The target is the antitoxin HigA-1 from Corynebacterium.

Target sequence: MSNSLTTTDTNNHADTEITPAPHPGEILALEFLEPMNLTQYRLAQDIGVAESQISKLIHGKISLTAPLAVRLAAYFGNSAEFWSGIQQSYDLFHARLTIDVSNIPTRKIA

Starting binder sequence: MKEKDREKRRRRKRVWRFLLQFLKRLVRERGVDGFSREVFEELLELLEKLVDGDESEEDAAIIWKLINYLIKIINR

Computed backbone of the complex, before any changes:
């Protein structure tokens, strides 16, 4: 049978074709810690959390919670909504891969 | 170049594409206070082209700086 991969890009929705959402820990490591030459220990000390929490976040073992988003935003000079939005994008991307909704009816709201 | 290094580059490229798409959504939804939405959308499109064609270490450093600057401006 023919490969149909080439047709998915032309038939995409905003929700289904987009770049895979990375774990927020990957963004923290690659876009903040690594370029700034900032250690996990120094970050943890400066924002008042356990180093093990930062390590687990960077390795994708835990979610980025709202309290942690507030601390990171204060430290890096951006918003908690930036960090929480990244976590939400990650959660939704993976939920859509694993949750079968074909049997869930859409209820019309007038 | 080792395969580990090539894999790290691909990962960084995926992260950058995601961030640029994420930032474009924020600009459309919230705007950028005191700035033209159109200017930021064009800037993000240019960065997407740089990310897609990235072949040099100099380009990567420039891309990183621009993305981090935009993160601060858009998400302040």
């Amino acid at each position: 049978m023919s490969n149909s991969l080439t047709t998915t890009d032309t038939n995409n929705h905003a929700d289904t074709e987009i770049t895979p959402a990375p774990h927020p820990g990957e963004i923290l490591a690659l876009e903040f810690l690594e370029p700034m030459n900032l250690t996990q220990y120094r970050l943890a000390q400066d924002i008042g959390v356990a180093e093990s929490q930062i390590s687990k976040l960077i390795h994708g073992k835990i979610s980025l919670t709202a309290p942690l988003a507030v601390r990171l935003a204060a430290y890096f000079g951006n918003s908690a909504e930036f960090w929480s939005g990244i976590q939400q994008s990650y959660d939704l991307f993976h939920a859509r891969l694993t949750i079968d909704v074909s049997n869930i009816p859409t209820r019309k709201i007038a | 170049m080792k395969e580990k290094d090539r894999e790290k580059r691909r990962r960084r490229k995926r992260v950058w594409r995601f961030l640029l798409q994420f930032l474009k959504r924020l600009v459309r939804e919230r705007g950028v206070d005191g700035f033209s939405r159109e200017v930021f959308e064009e800037l993000l499109e240019l960065l997407e082209k740089l990310v897609d064609g990235d072949e040099s270490e100099e380009d990567a450093a420039i891309i990183w700086k621009l993305i981090n600057y935009l993160i601060k401006i858009i998400n302040r």

Every structure and binding outcome here is a prediction, with no experimental measurement behind it.

## Mutant 1: positions 12, 15 and 25

R12K, V15L and R25Q, all in the binder's first helix, leave predicted affinity about the same. K12 forms a salt bridge with target E34 and a hydrogen bond to the backbone of target L30, which the longer L15 also reaches. Q25 gives up a glancing contact with target S89. The added contacts bring no net benefit, so the starting design stays.

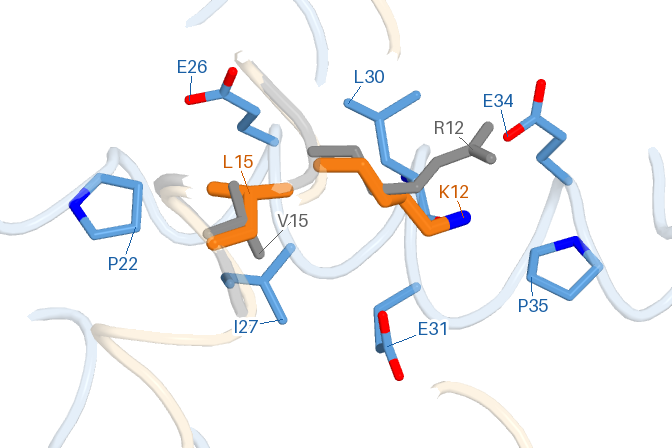
V15L and R12K near target P22, E26, I27, L30 and E34, with old side chains gray, new ones orange and target residues blue. Throughout, dashed lines are the polar contacts of just the one model drawn; the text goes by what most predictions agree on, which may be fewer bonds.

## Mutant 2: positions 18, 61, 64 and 69

With F18W, A61K, W64A and Y69E, predicted affinity increases. In helix 1, W18 keeps phenylalanine's contacts with target A21, P22, I86 and S89, and its indole NH adds a hydrogen bond to target E17. In helix 3, A64 loses tryptophan's bond to the target E31 backbone but still meets target P35. Binder positions 61 and 69 make no lasting contact. W18 is a plausible contributor, though it is not tested alone. All four replacements are carried forward.

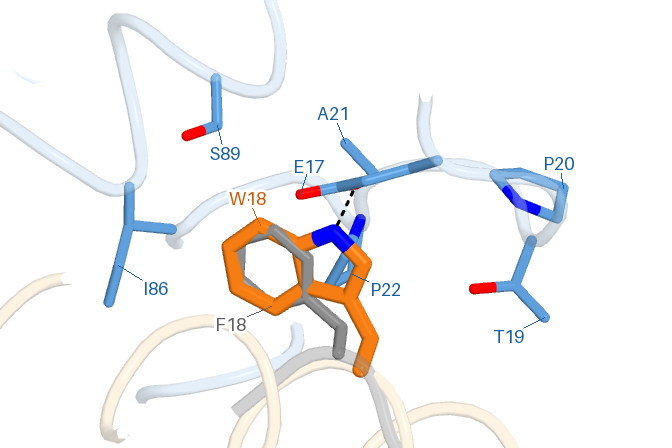
F18W among target E17, A21, P22, I86 and S89.

## Mutant 3: positions 8, 19, 64 and 68

K8R, L19I, A64N and N68E together underperform the best design so far by a wide margin in silico. Binder I19 loses leucine's contact with target F82, and R8 loses lysine's salt bridge to target E34. Binder E68 no longer lies against target F32 and brings a negative charge near target E31. Poorer aromatic coverage and charge repulsion could both contribute.

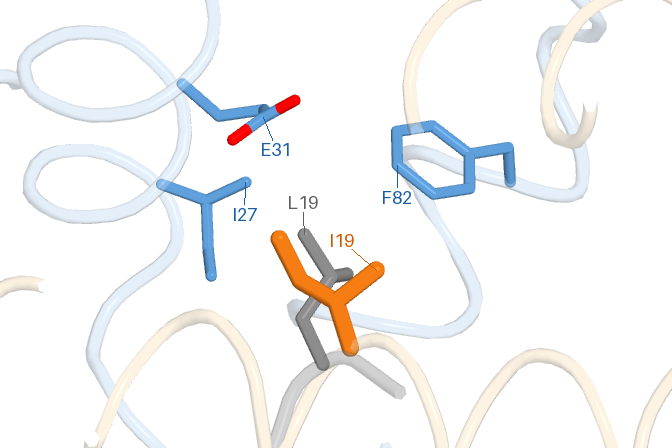
L19I beside target I27, E31 and F82.

## Mutant 4: positions 11 and 15

R11M and V15K sharply decrease predicted affinity. The salt bridge to target E26 effectively moves one turn along helix 1: M11 leaves the interface, and K15 takes over the pairing while still touching target L30. Keeping the charge pair is apparently not enough, perhaps because arginine has the better geometry or because position 15 suits a nonpolar side chain.

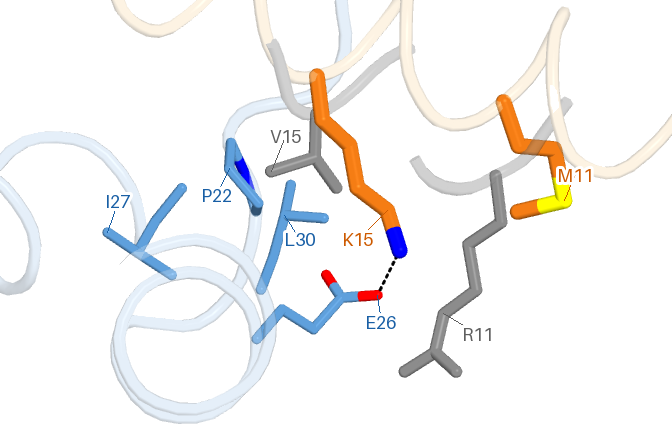
V15K and R11M with target P22, E26, I27 and L30.

## Mutant 5: positions 57, 67 and 72

The helix 3 mutant E57K, I67T, K72E underperforms in silico. Position 57 stays off the interface, and T67 touches target E31 as isoleucine does, but neighboring binder N68 loses its backbone hydrogen bond to that glutamate. Binder E72 only grazes target G77. An added acid may be unwelcome near this acidic target surface, though the contacts do not single out a cause.

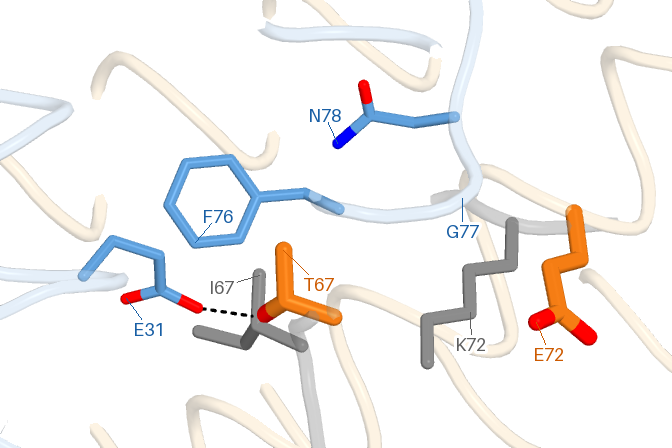
I67T and K72E near target E31, F76, G77 and N78.

## Mutant 6: positions 18, 29 and 76

When W18F, E29R and R76P are combined, predicted affinity decreases. Binder F18 still occupies the patch around target P22 and I86, but cannot donate a hydrogen bond to target E17. Binder position 29 makes no stable contact, and the terminal P76 sits more loosely against target S79 than arginine does. Losing the indole is a reasonable suspect.

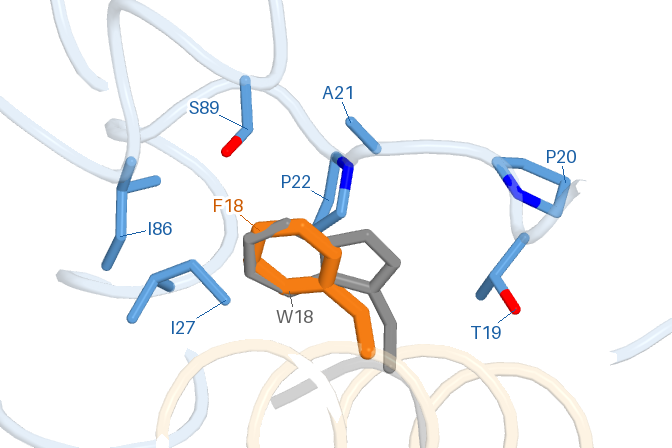
W18F among target A21, P22, I27, I86 and S89.

## Mutant 7: positions 22 and 64

The pair F22A and A64T underperforms the best design so far in silico. Binder F22 lies across target F82, G85 and I86, where glycine's lack of a side chain leaves room for a ring. Alanine reaches none of them, and the binder shifts its pose. T64 adds a contact with target E31, which probably cannot make up for the uncovered hydrophobic surface.

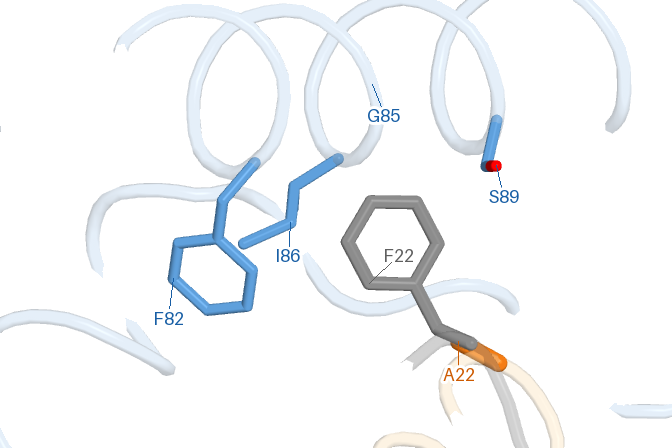
F22A facing target F82, G85, I86 and S89.

## Mutant 8: positions 25, 61 and 71

R25H, K61R and I71K bring a large decrease in predicted affinity. This mutant cannot be placed reliably on the target, so only the old contacts offer clues. In the best design so far, binder I71 rests against target N78 and F82, and binder R25 pairs with target E17. Lysine would put a charge in a partly nonpolar site, while mostly neutral histidine would probably forfeit the salt bridge.

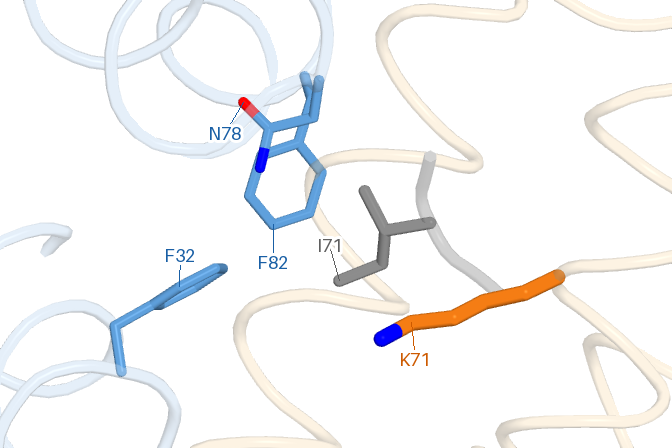
I71K near target F32, N78 and F82, with the mutant laid onto the earlier design's pose.

## Mutant 9: positions 18 and 67

W18F, now paired with I67L, decreases predicted affinity. The hydrogen bond to target E17 disappears again, and binder L67 only brushes target E31, which isoleucine contacts more fully. Both mutants that restore phenylalanine lose ground, strengthening the case for tryptophan without isolating it.

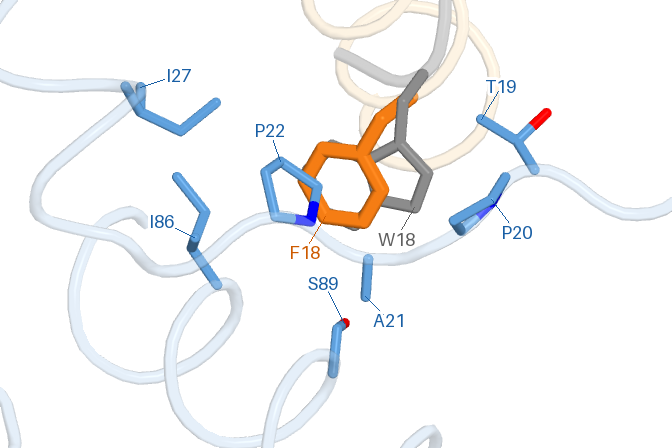
W18F beside target A21, P22, I86 and S89.

## Mutant 10: positions 9 and 75

The mutant carrying R9V and N75F outperforms the best design so far in silico. In the binder's C-terminal loop, N75 has no persistent partner, whereas F75 settles against target S79, E81 and F82. Binder L23 and L26 lose touch with target F82, but the new ring may more than compensate by burying nonpolar surface. Position 9 stays off the interface, although an indirect effect is possible. Both replacements are kept.

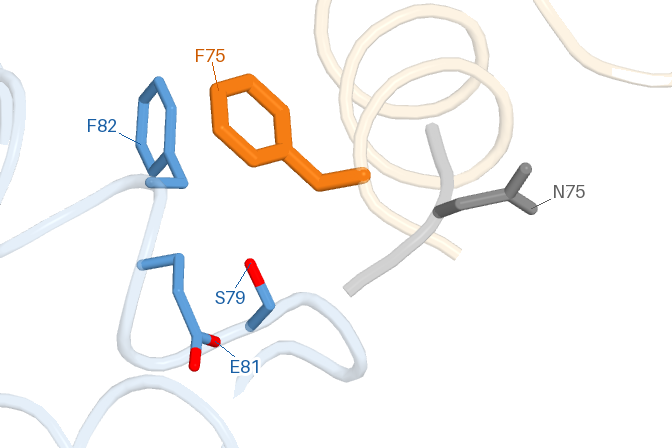
N75F with target S79, E81 and F82.

## Mutant 11: positions 14, 15, 64 and 72

With R14K, V15L, A64V and K72R, predicted affinity decreases steeply. Binder L15 and V64 both touch more of the target, and R72 trades contacts with target G77 and N78 for a hydrogen bond to the target F76 backbone. Binder K14 remains peripheral. Elsewhere, binder K8, R11 and I67 lose contacts. Since V15L is tolerated in mutant 1, added bulk at 64 or 72 may be the trouble, but the contacts do not explain so large a drop.

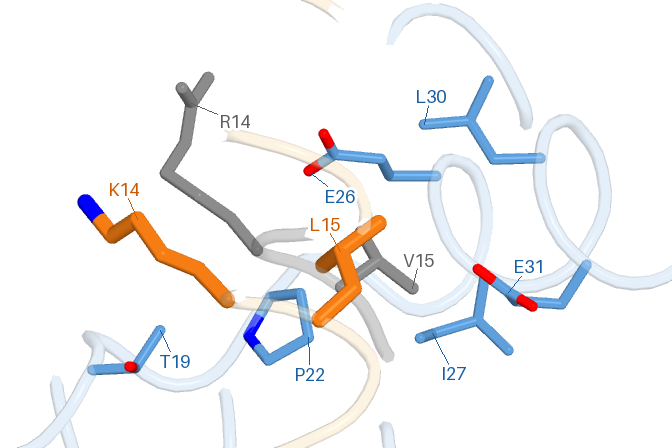
V15L and R14K near target T19, P22, E26, I27 and L30.

## Mutant 12: positions 67 and 75

I67M with F75L underperforms heavily in silico. Binder M67 retains the contact with target E31. L75 still meets target F82, and its backbone hydrogen-bonds to target S79, but it lacks phenylalanine's close fit against target S79 and E81. This suggests that the site rewards a broad, flat ring over hydrophobicity alone.

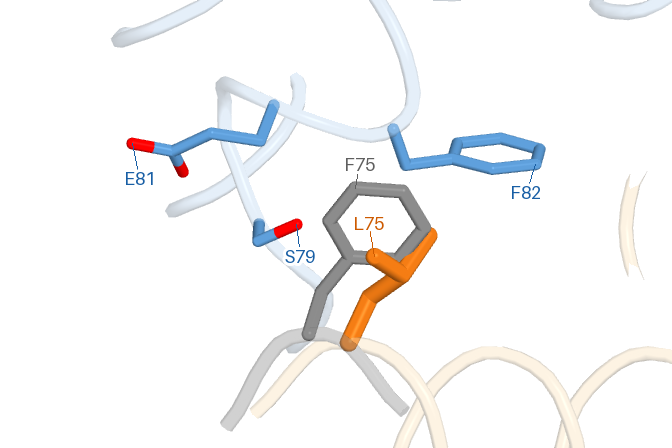
F75L beside target S79, E81 and F82.

## Mutant 13: positions 16 and 68

W16D and N68I greatly decrease predicted affinity. Binder W16 donates a hydrogen bond to target E31, whereas aspartate sets a like charge beside it. Binder I68 touches target E31, F32 and M36, but the backbone hydrogen bond from position 68 is gone. The target glutamate thus loses donors and gains a repulsive neighbor, a likely reason for the decline.

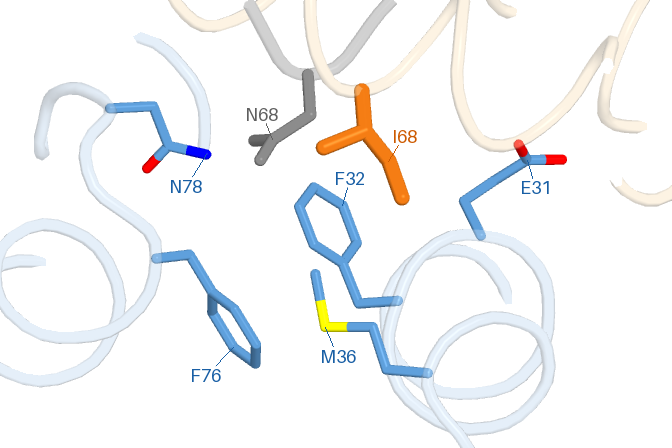
N68I among target E31, F32, M36, F76 and N78.

## Mutant 14: positions 64 and 75

Combining A64V with F75L gives another large decrease in predicted affinity. Binder V64 touches target P35 just as alanine does, while L75 keeps only target F82 of phenylalanine's partners. Each replacement has already appeared in a much poorer mutant, so either the missing ring or the branched valine, which is less favorable in a helix, could be responsible.

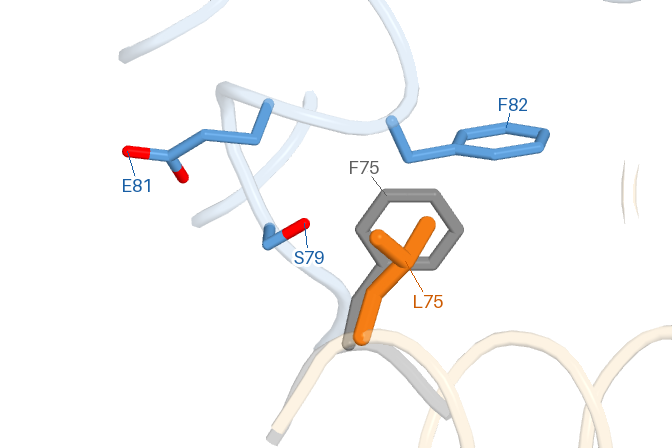
F75L with target S79, E81 and F82.

## Mutant 15: positions 59, 68 and 76

D59Q, N68Q and R76P together outperform the best design so far in silico. Binder Q68 keeps the contact with target F32 and the bond from its own backbone to target E31, and its longer side chain now hydrogen-bonds to that glutamate's backbone. Binder F75 gains a backbone-to-backbone bond with target S79, possibly because P76 restrains the tail, although R76P is also part of the poorer mutant 6. Binder Q59 stays off the interface. All three replacements are carried forward.

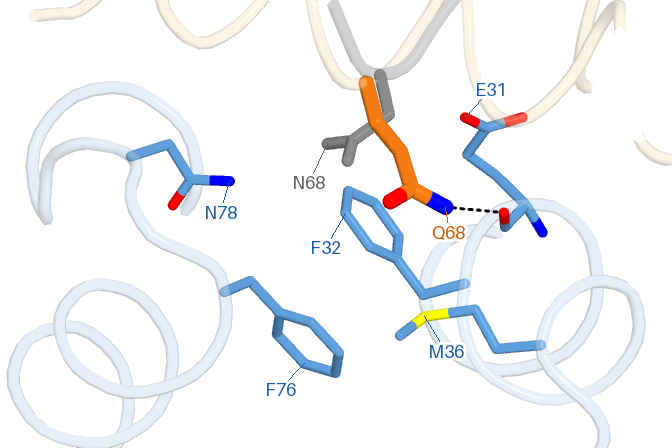
N68Q among target E31, F32, M36, F76 and N78.

## Mutant 16: positions 14 and 43

After R14E and L43T, predicted affinity is essentially unchanged. Neither position 14 in helix 1 nor position 43 in helix 2 holds a contact with the target before or after, which may explain why even a charge reversal is tolerated. The best design so far is retained.

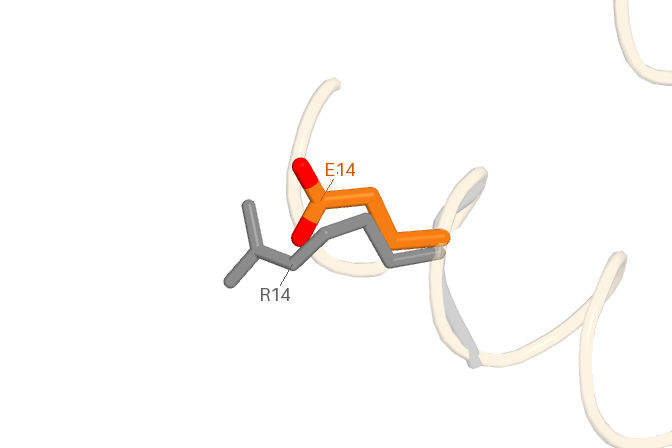
R14E, with no target residue close enough to be drawn.

## Mutant 17: positions 21 and 67

Q21H with I67K underperforms markedly in silico. Binder H21 merely skims target E17. K67 forms a salt bridge with target E31, but binder Q68 loses its backbone hydrogen bond to the same residue. The new ion pair may compete with existing bonds and fail to repay the cost of stripping water from lysine.

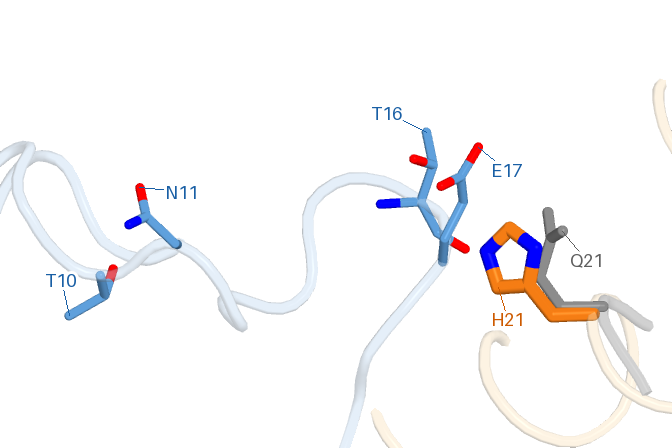
Q21H near target T10, N11, T16 and E17.

## The final design and what the target wants

Mutant 15 is the overall best. It far outperforms the starting binder in silico, and its interface is confidently predicted. It carries R9V, F18W, D59Q, A61K, W64A, N68Q, Y69E, N75F and R76P.

Final binder sequence: MKEKDREKVRRRKRVWRWLLQFLKRLVRERGVDGFSREVFEELLELLEKLVDGDESEEQAKIIAKLIQELIKIIFP

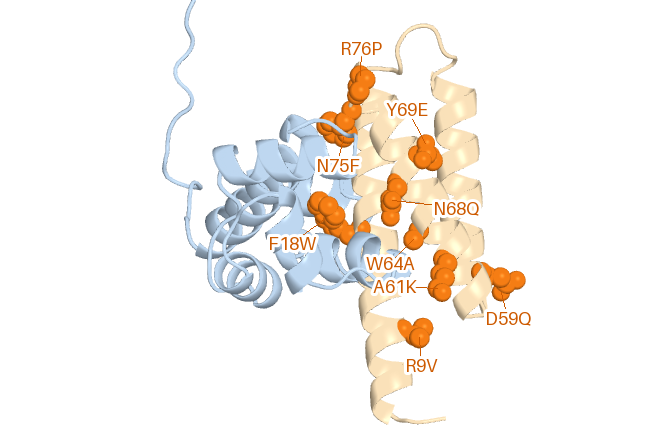
The final complex, with the target pale blue, the binder pale orange and side chains that differ from the start as orange spheres.

The predictions favor aromatic coverage of the target's hydrophobic surface. That means tryptophan at binder position 18 against target A21, P22, I27 and I86, and phenylalanines at binder positions 22 and 75 around target F82, supported by the binder's aliphatic L19 and I71.

They also favor well-placed partners for the target's glutamates. Binder R11 pairs with target E26, with the nonpolar binder V15 alongside, and binder K8 pairs with target E34. Target E31 appears best served by neutral hydrogen bonds from binder W16 and Q68, next to binder I67. Further contacts on helix 3 come from the small A64 against target P35 and from K72 against target G77.

The predictions disfavor mutants that shrink the aromatics at binder positions 18, 22 or 75, put lysine at 15, 67 or 71, place acids at 16, 68 or 72, or enlarge A64. Because every mutant combines replacements, these preferences remain inferences, best supported where they recur, at positions 18, 64 and 75.